Designing a nanobody against glutamate formimidoyltransferase

This site on glutamate formimidoyltransferase poses a problem of mixed chemistry. Its strands display leucine, isoleucine and valine among polar side chains, with a lysine on one side and acidic residues on the other. A nanobody has to cover the greasy parts without leaving buried polar groups unpaired. All structures and outcomes here are computed predictions that no experiment has checked.

Target sequence: MPLVAYNVNLSTNNLQIATDIAKKVRYISGGFRFVKALGIELEDRGIVQVSMNLTDYSKTSIYRVFETIKMEAERYGVQVVGSEIVGLVPLKAIVDTADYYLRLENFSIDQVLETRI

Starting nanobody: QVQLVESGGGLVRPGGSLRLSCAASGSTYGIYFMGWYRQAPGKQRELVARITNSGSTKYADSVKGRFTISRDNAKNAVYLQMNSLKPEDTAVYYCNAKNPMEEDYDYWGQGTQVTVSS

Predicted structure:
Amino acid sequence: MPLVAYNVNLSTNNLQIATDIAKKVRYISGGFRFVKALGIELEDRGIVQVSMNLTDYSKTSIYRVFETIKMEAERYGVQVVGSEIVGLVPLKAIVDTADYYLRLENFSIDQVLETRI
Amino acid sequence: QVQLVESGGGLVRPGGSLRLSCAASGSTYGIYFMGWYRQAPGKQRELVARITNSGSTKYADSVKGRFTISRDNAKNAVYLQMNSLKPEDTAVYYCNAKNPMEEDYDYWGQGTQVTVSS
């Protein structure tokens, strides 16, 4: 199963906040089964990041982890200022996210034009 | 298993410049941090600079404004441009590639000597 490297950037420079949120999403601390996470300082930007490896994106979807981090950040008065997928990502991981937010009915990845060329 | 090969060390006069290079090979897919540490005789190894896989940097205070780290993800390579070198920069410089989310994913090069002397 391809690993998805996914990071969420927060509107604070307080590393402990990123670390606490990382604990809410990572498996070893009681979060999602297929998520490894920790807080990282982005010194050159003056902010912190929740850096993650999603080890099975088909079972723990990117959007679920994103929405959980956003919800947890709100408790601290902290906003998500951005996120990043690092490196290559399976098409299905992206399509599942679009499917979710658009609330598509009976959608199949075979409807993505590029899967048919 | 990641192999790191450093180059670019040497002897230079105070005020001079060197550019260190490090190329990674093997199972490089998981690399999050790449960076440079240094160790002078009788001292502990210290971080010089590190760069994330998306380009965010951190520098030791002693090198800020003089050293620049950069990274080429396509080549799995990291570079350290060292300007305005001082005798206290003399050390063995080690390349490091790490994924802090993976306990055993922490790899080191063999080191390259940088000597700043008249």

Numbering is sequential along each chain and follows no antibody scheme. Replacements are always in the binder, and each round builds on the parent sequence, meaning the best design so far.

1. N53D+S56T+K58R, placed in the starting design, shifts predicted binding very unfavorably. In the original CDR2, N53 rests on target V86, S56 touches target L42 and hydrogen-bonds to D44, and K58 pairs with target E43. The variant has no reliable pose, so the cause is unclear.

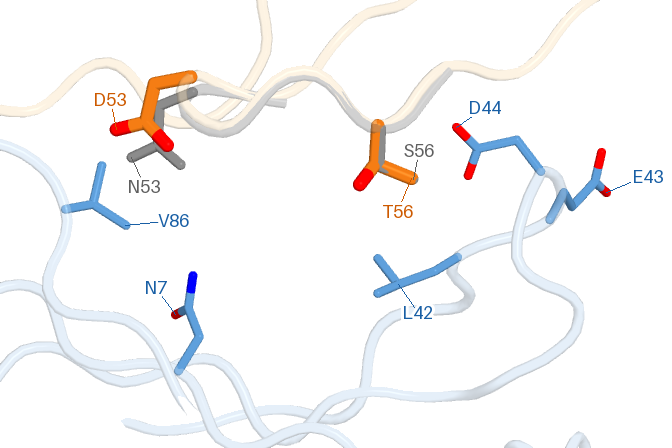
S56T and N53D laid onto the earlier pose, with old side chains gray, new ones orange, and target residues including L42, D44 and V86 blue. Dashes in these pictures mark polar contacts in a single prediction; the text goes by what most predictions agree on, which may be fewer bonds.

2. Y32I+K58H+M101F versus the parent sequence in predicted binding: a large advantage to the variant. In CDR1, I32 trades tyrosine's hydrogen bonds to target Q49 and S51 for packing against L38 and I40, a natural match for an aliphatic side chain. H58 hydrogen-bonds to target E43 in place of the salt bridge. In CDR3, F101 covers much the same surface as methionine, adding target A37 and leaving S51. Better nonpolar packing may explain the gain, though the credit is shared. All three carry forward.

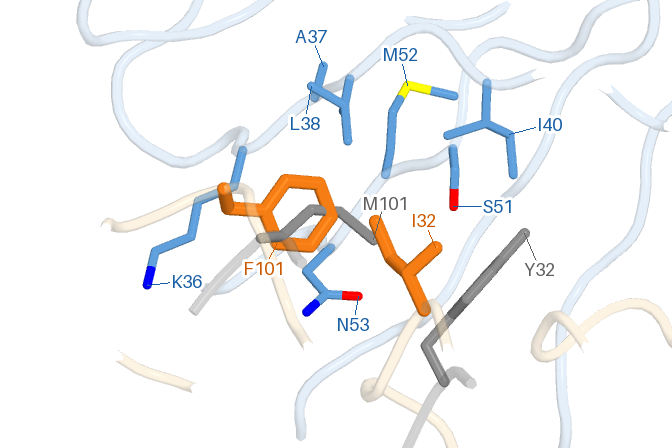
M101F and Y32I near target K36, A37, L38 and I40.

3. S54D+G55V+T57K is predicted to bind far less strongly than the parent sequence. No dependable pose emerges. Binder S54 normally hydrogen-bonds to target Q49, and an aspartate there could be repelled by nearby E84. Valine may also strain the CDR2 turn at G55.

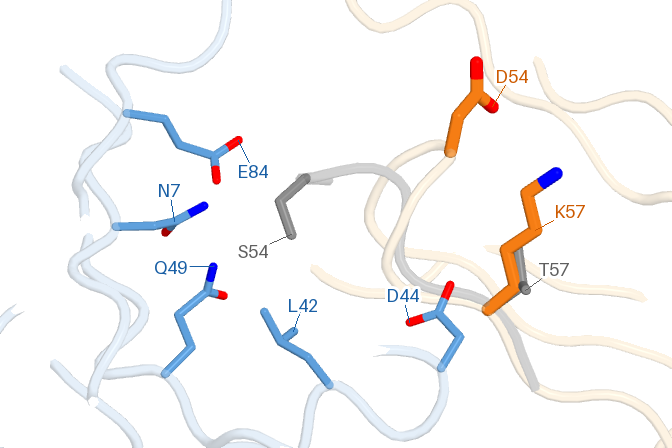
S54D and T57K laid onto the earlier pose, near target D44, Q49 and E84.

4. Following Y29H+S56F+H58K, the modelled complex is much less stable. CDR1 residue 29 leaves target V86 and G87 for L3. F56 packs against target L42, D44 and R45 but cannot make serine's hydrogen bond, and K58 only grazes target E43. The extra packing apparently does not repay these losses.

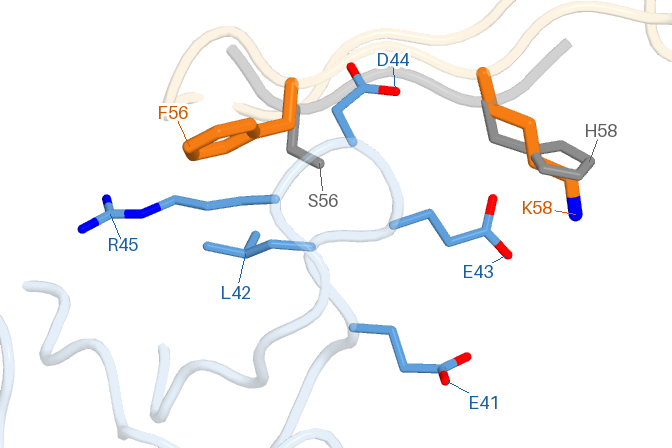
S56F and H58K beside target L42, E43, D44 and R45.

5. The predicted interface after I32F+S56I+T57G is far less stable. The model cannot place the binder with confidence. Phenylalanine may be too bulky where I32 meets target L38 and I40, while I56 lacks a hydroxyl for target D44 and G57 could loosen the backbone that bonds to it.

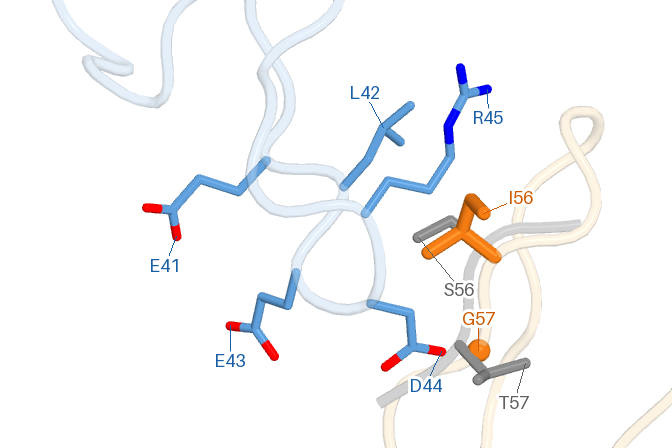
S56I and T57G near target L42 and D44.

6. Y29W+S54T+F101L moves computed binding sharply in the unfavorable direction. These look conservative, yet they reshape the contacts with target V86, Q49 and the K36 to L38 stretch all at once. With the pose uncertain, none can be singled out.

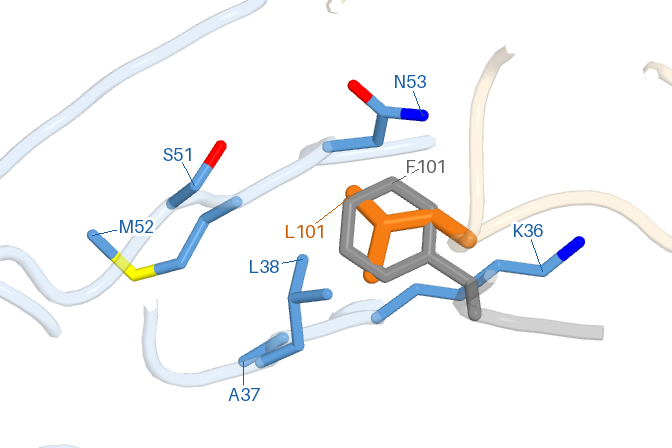
F101L near target K36, A37, L38 and N53.

7. G30K+T52S+S54L against the parent sequence: predicted binding heavily favors the parent. The variant's placement is unresolved. In the parent, the G30 backbone hydrogen-bonds to target N53, T52 packs against target I40, and S54 bonds to target Q49. Leucine cannot supply that last bond, and lysine may crowd the close approach at 30.

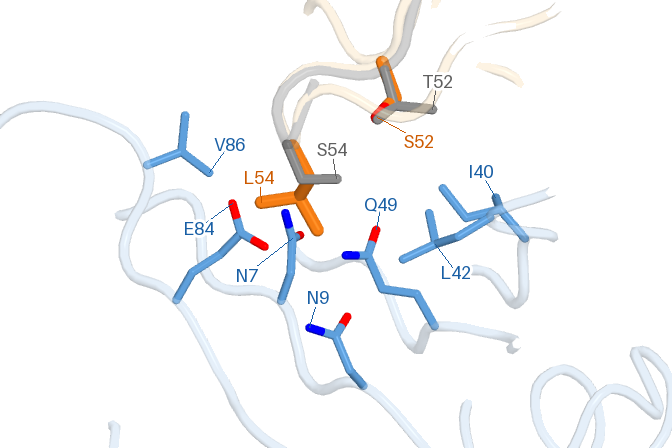
S54L and T52S laid onto the earlier pose, near target I40, Q49 and E84.

8. For T52S+S56G+F101L, expected binding is weaker than the parent's. Without threonine's methyl, S52 only brushes target I40 and L42, and G56 hardly reaches L42 or D44. L101 keeps most of phenylalanine's contacts, missing target M52. Binder N99 gains a hydrogen bond to target N53, but the T57 backbone loses its bond to D44. Trimming seems to loosen CDR2's grip.

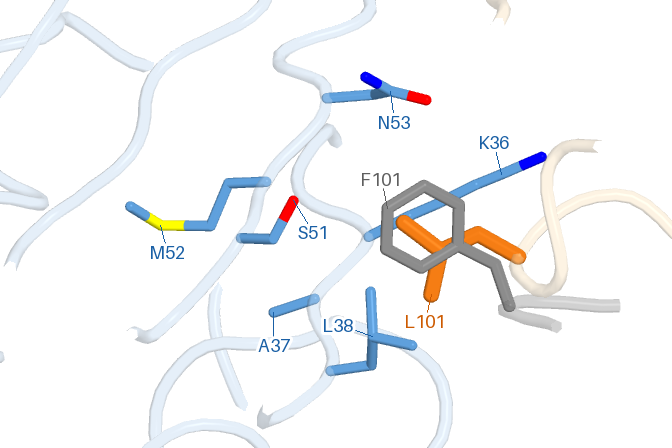
F101L with target K36, L38, M52 and N53.

9. With I32V+S54L+T57V, the complex is predicted to be much less stable. Valine shortens the side chain serving target L38 and I40, and leucine again removes the hydroxyl facing target Q49. Either could matter, but there is no trustworthy pose to check.

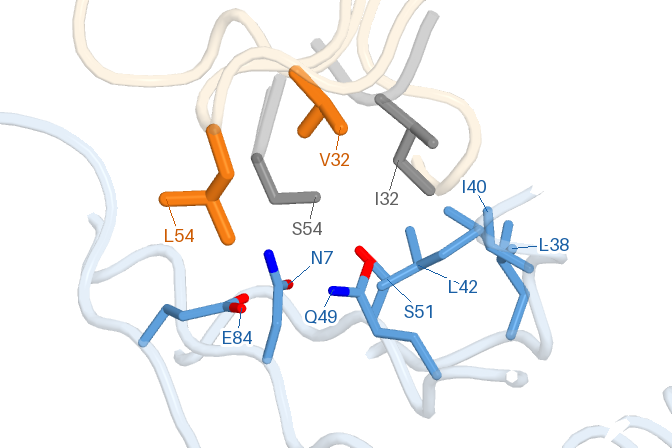
S54L and I32V near target L38, I40 and Q49.

10. After Y29D+T52M+T57R, the modelled interface is far less stable. No convincing arrangement is found. Aspartate is a poor substitute for a ring lying on target V86 and G87, and methionine may overfill threonine's place against target I40.

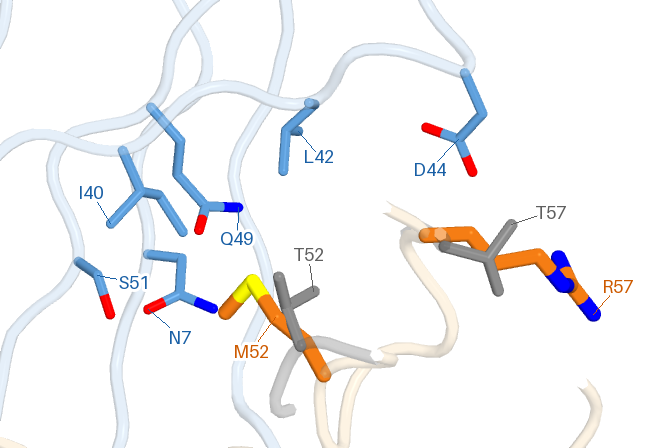
T52M and T57R near target I40, L42 and D44.

11. T57S+E103D+Y105E, introduced into the parent sequence, shifts predicted binding favorably. S57 keeps the backbone hydrogen bond to target D44. In CDR3, E103 has no steady partner, whereas the shorter D103 forms a salt bridge with target K36. Residue 105 makes no lasting contact either way, and binder F101 loses touch with target M52. The salt bridge is a plausible source of the gain, though it is not tested alone. All three join the parent sequence.

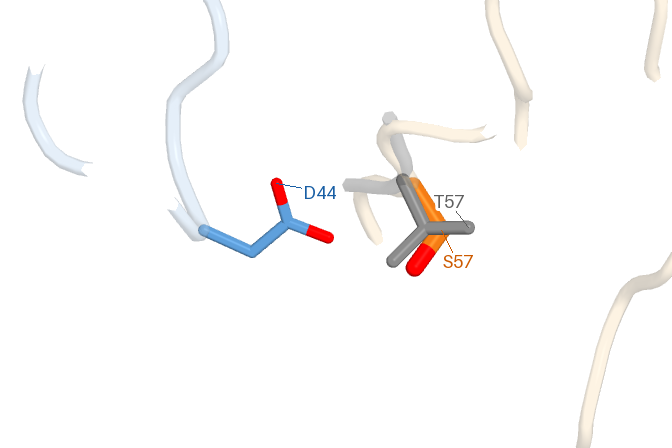
T57S beside target D44.

12. Y29F+F33Y+S54I versus the updated parent in computed binding: the parent leads by a wide margin. In that parent, S54 hydrogen-bonds to target N7, Q49 and E84, which isoleucine cannot do. The other replacements alter rings that pack on target V86 to L88 and on I40. The variant's pose is too uncertain to separate these effects.

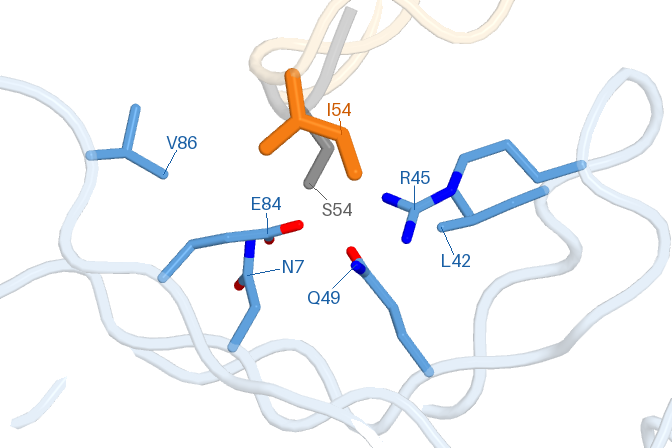
S54I near target N7, Q49 and E84.

13. The I32Y+S57T+E105D variant is expected to bind far less strongly than the parent sequence. Y32 regains its hydrogen bonds to target Q49 and S51 but leaves L38. Binder Y29 loses target V86 and G87, and G30 loses its bond to target N53. New contacts from binder T57, F101 and E102 do not compensate, which suggests that the seating of CDR1 matters more.

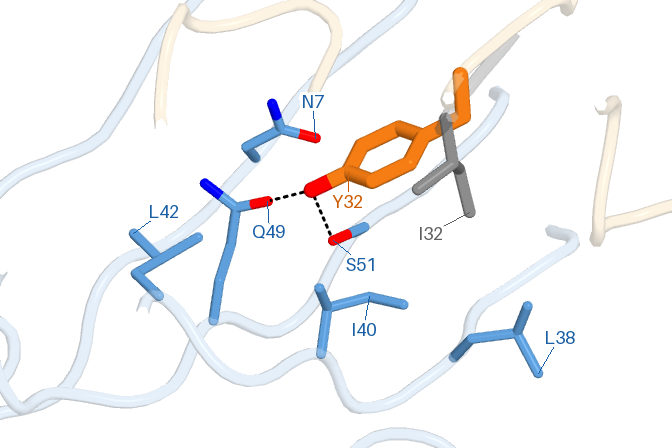
I32Y among target L38, I40, Q49 and S51.

14. Following I32Y+S57T+H58K, the computed complex is much less stable. K58 touches target E43 without histidine's hydrogen bond. Y32 again bonds to target Q49 and S51, and the same Y29 and G30 contacts vanish. Both this round and the previous one also restore T57, but round 2 has threonine there with those contacts intact, making Y32 the likelier cause.

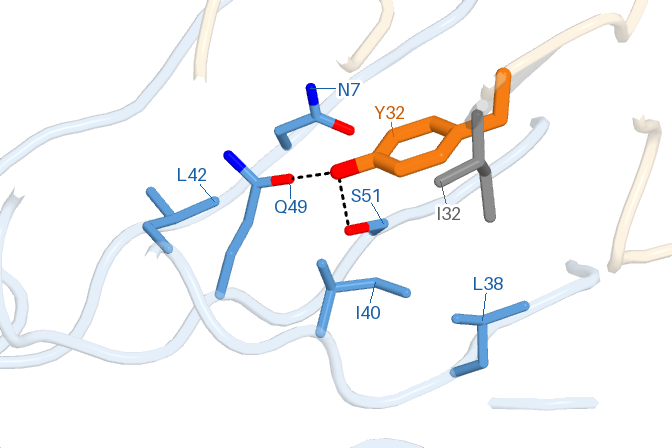
I32Y with target L38, Q49 and S51.

15. The interface after S56Y+F101R+E102D is predicted to be far less stable. R101 replaces ring packing with a positive charge close to target K36, a likely repulsion. D102 loses K36 and scarcely reaches target I28, while Y56 hydrogen-bonds to target R45 instead of D44. The binder shifts, pulling Y29 off target V86 and G87 and S54 away from N7.

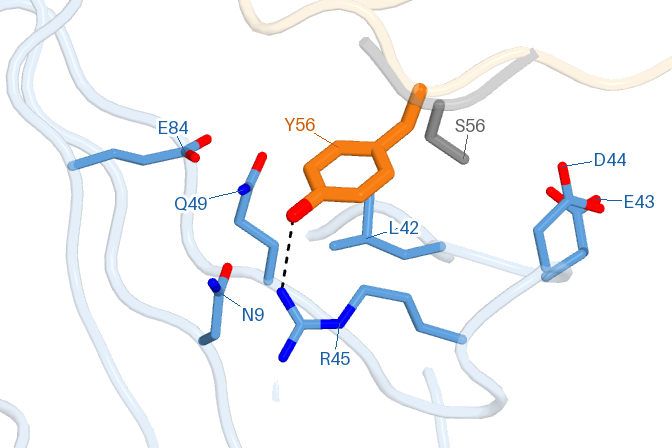
S56Y near target L42, D44 and R45.

16. Y29W+N53Q+S54N shifts modelled binding strongly for the worse. All three enlarge side chains around target N7 and V86, both of which binder N53 contacts in the parent. Crowding is a reasonable guess, but no credible pose is available to confirm it.

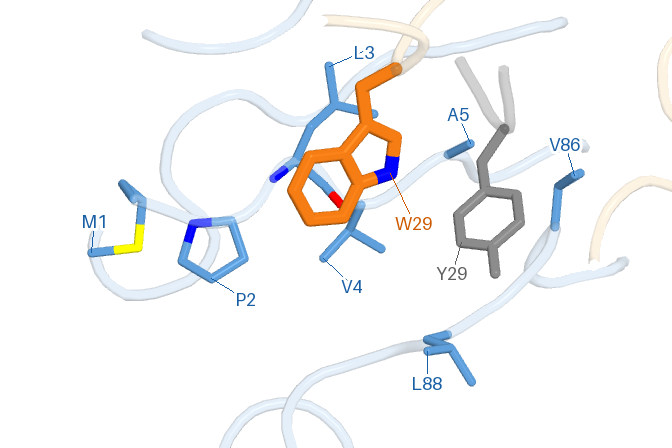
Y29W laid onto the earlier pose, near target L3, V86 and L88.

17. Y29W+S54N+D103S versus the parent sequence in predicted binding: a large advantage to the parent. W29 moves from target V86, G87 and L88 to L3. N54 keeps a hydrogen bond to target E84 but none to N7 or Q49. S103 loses the salt bridge to target K36, although binder E102 takes it up. Binder G30 and I32 also lose contacts, suggesting that CDR1 is displaced.

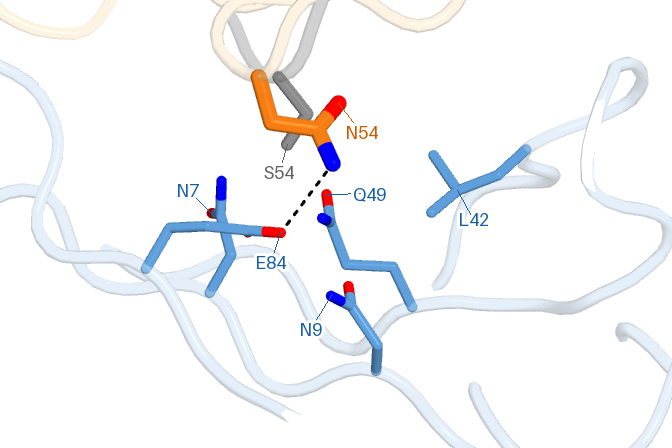
S54N near target N7, Q49 and E84.

The best design overall comes from round 11. It carries Y32I+T57S+K58H+M101F+E103D+Y105E, has a confidently modelled interface, and is predicted to bind far better than the start.

Final nanobody: QVQLVESGGGLVRPGGSLRLSCAASGSTYGIIFMGWYRQAPGKQRELVARITNSGSSHYADSVKGRFTISRDNAKNAVYLQMNSLKPEDTAVYYCNAKNPFEDDEDYWGQGTQVTVSS

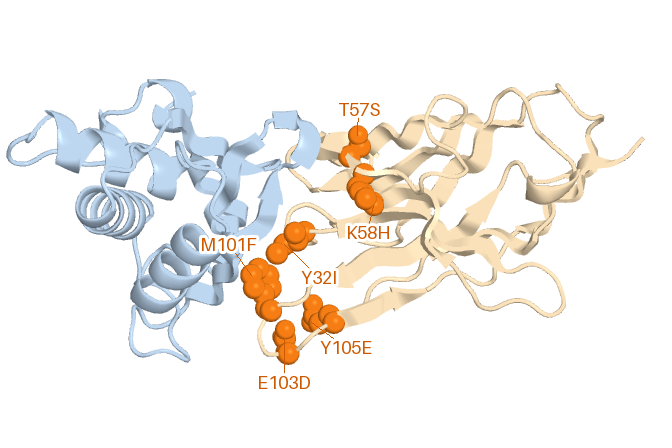
The final complex, with the target pale blue, the binder pale orange, and side chains that differ from the start as orange spheres.

What does this target want? Since every round changes several residues, each preference is an inference. In CDR1, the predictions favor tyrosine at 29 over target V86 to L88, glycine at 30 beside target N53, and isoleucine at 32 on target L38 and I40, with binder F33 also covering I40.

In CDR2, they favor compact polar residues: binder T52 against target I40, binder N53 and S54 at the target's N7, Q49 and E84 cluster, serines at 56 and 57 for target D44, and histidine at 58 for target E43. In CDR3, they favor P100 and F101 over target L38, with acidic residues at 102 and 103 near target K36.

The predictions argue against aromatic bulk at 32, positive charge at 101, and replacing Y29, S54 or S56, since every variant that changes one of those three falls behind its parent.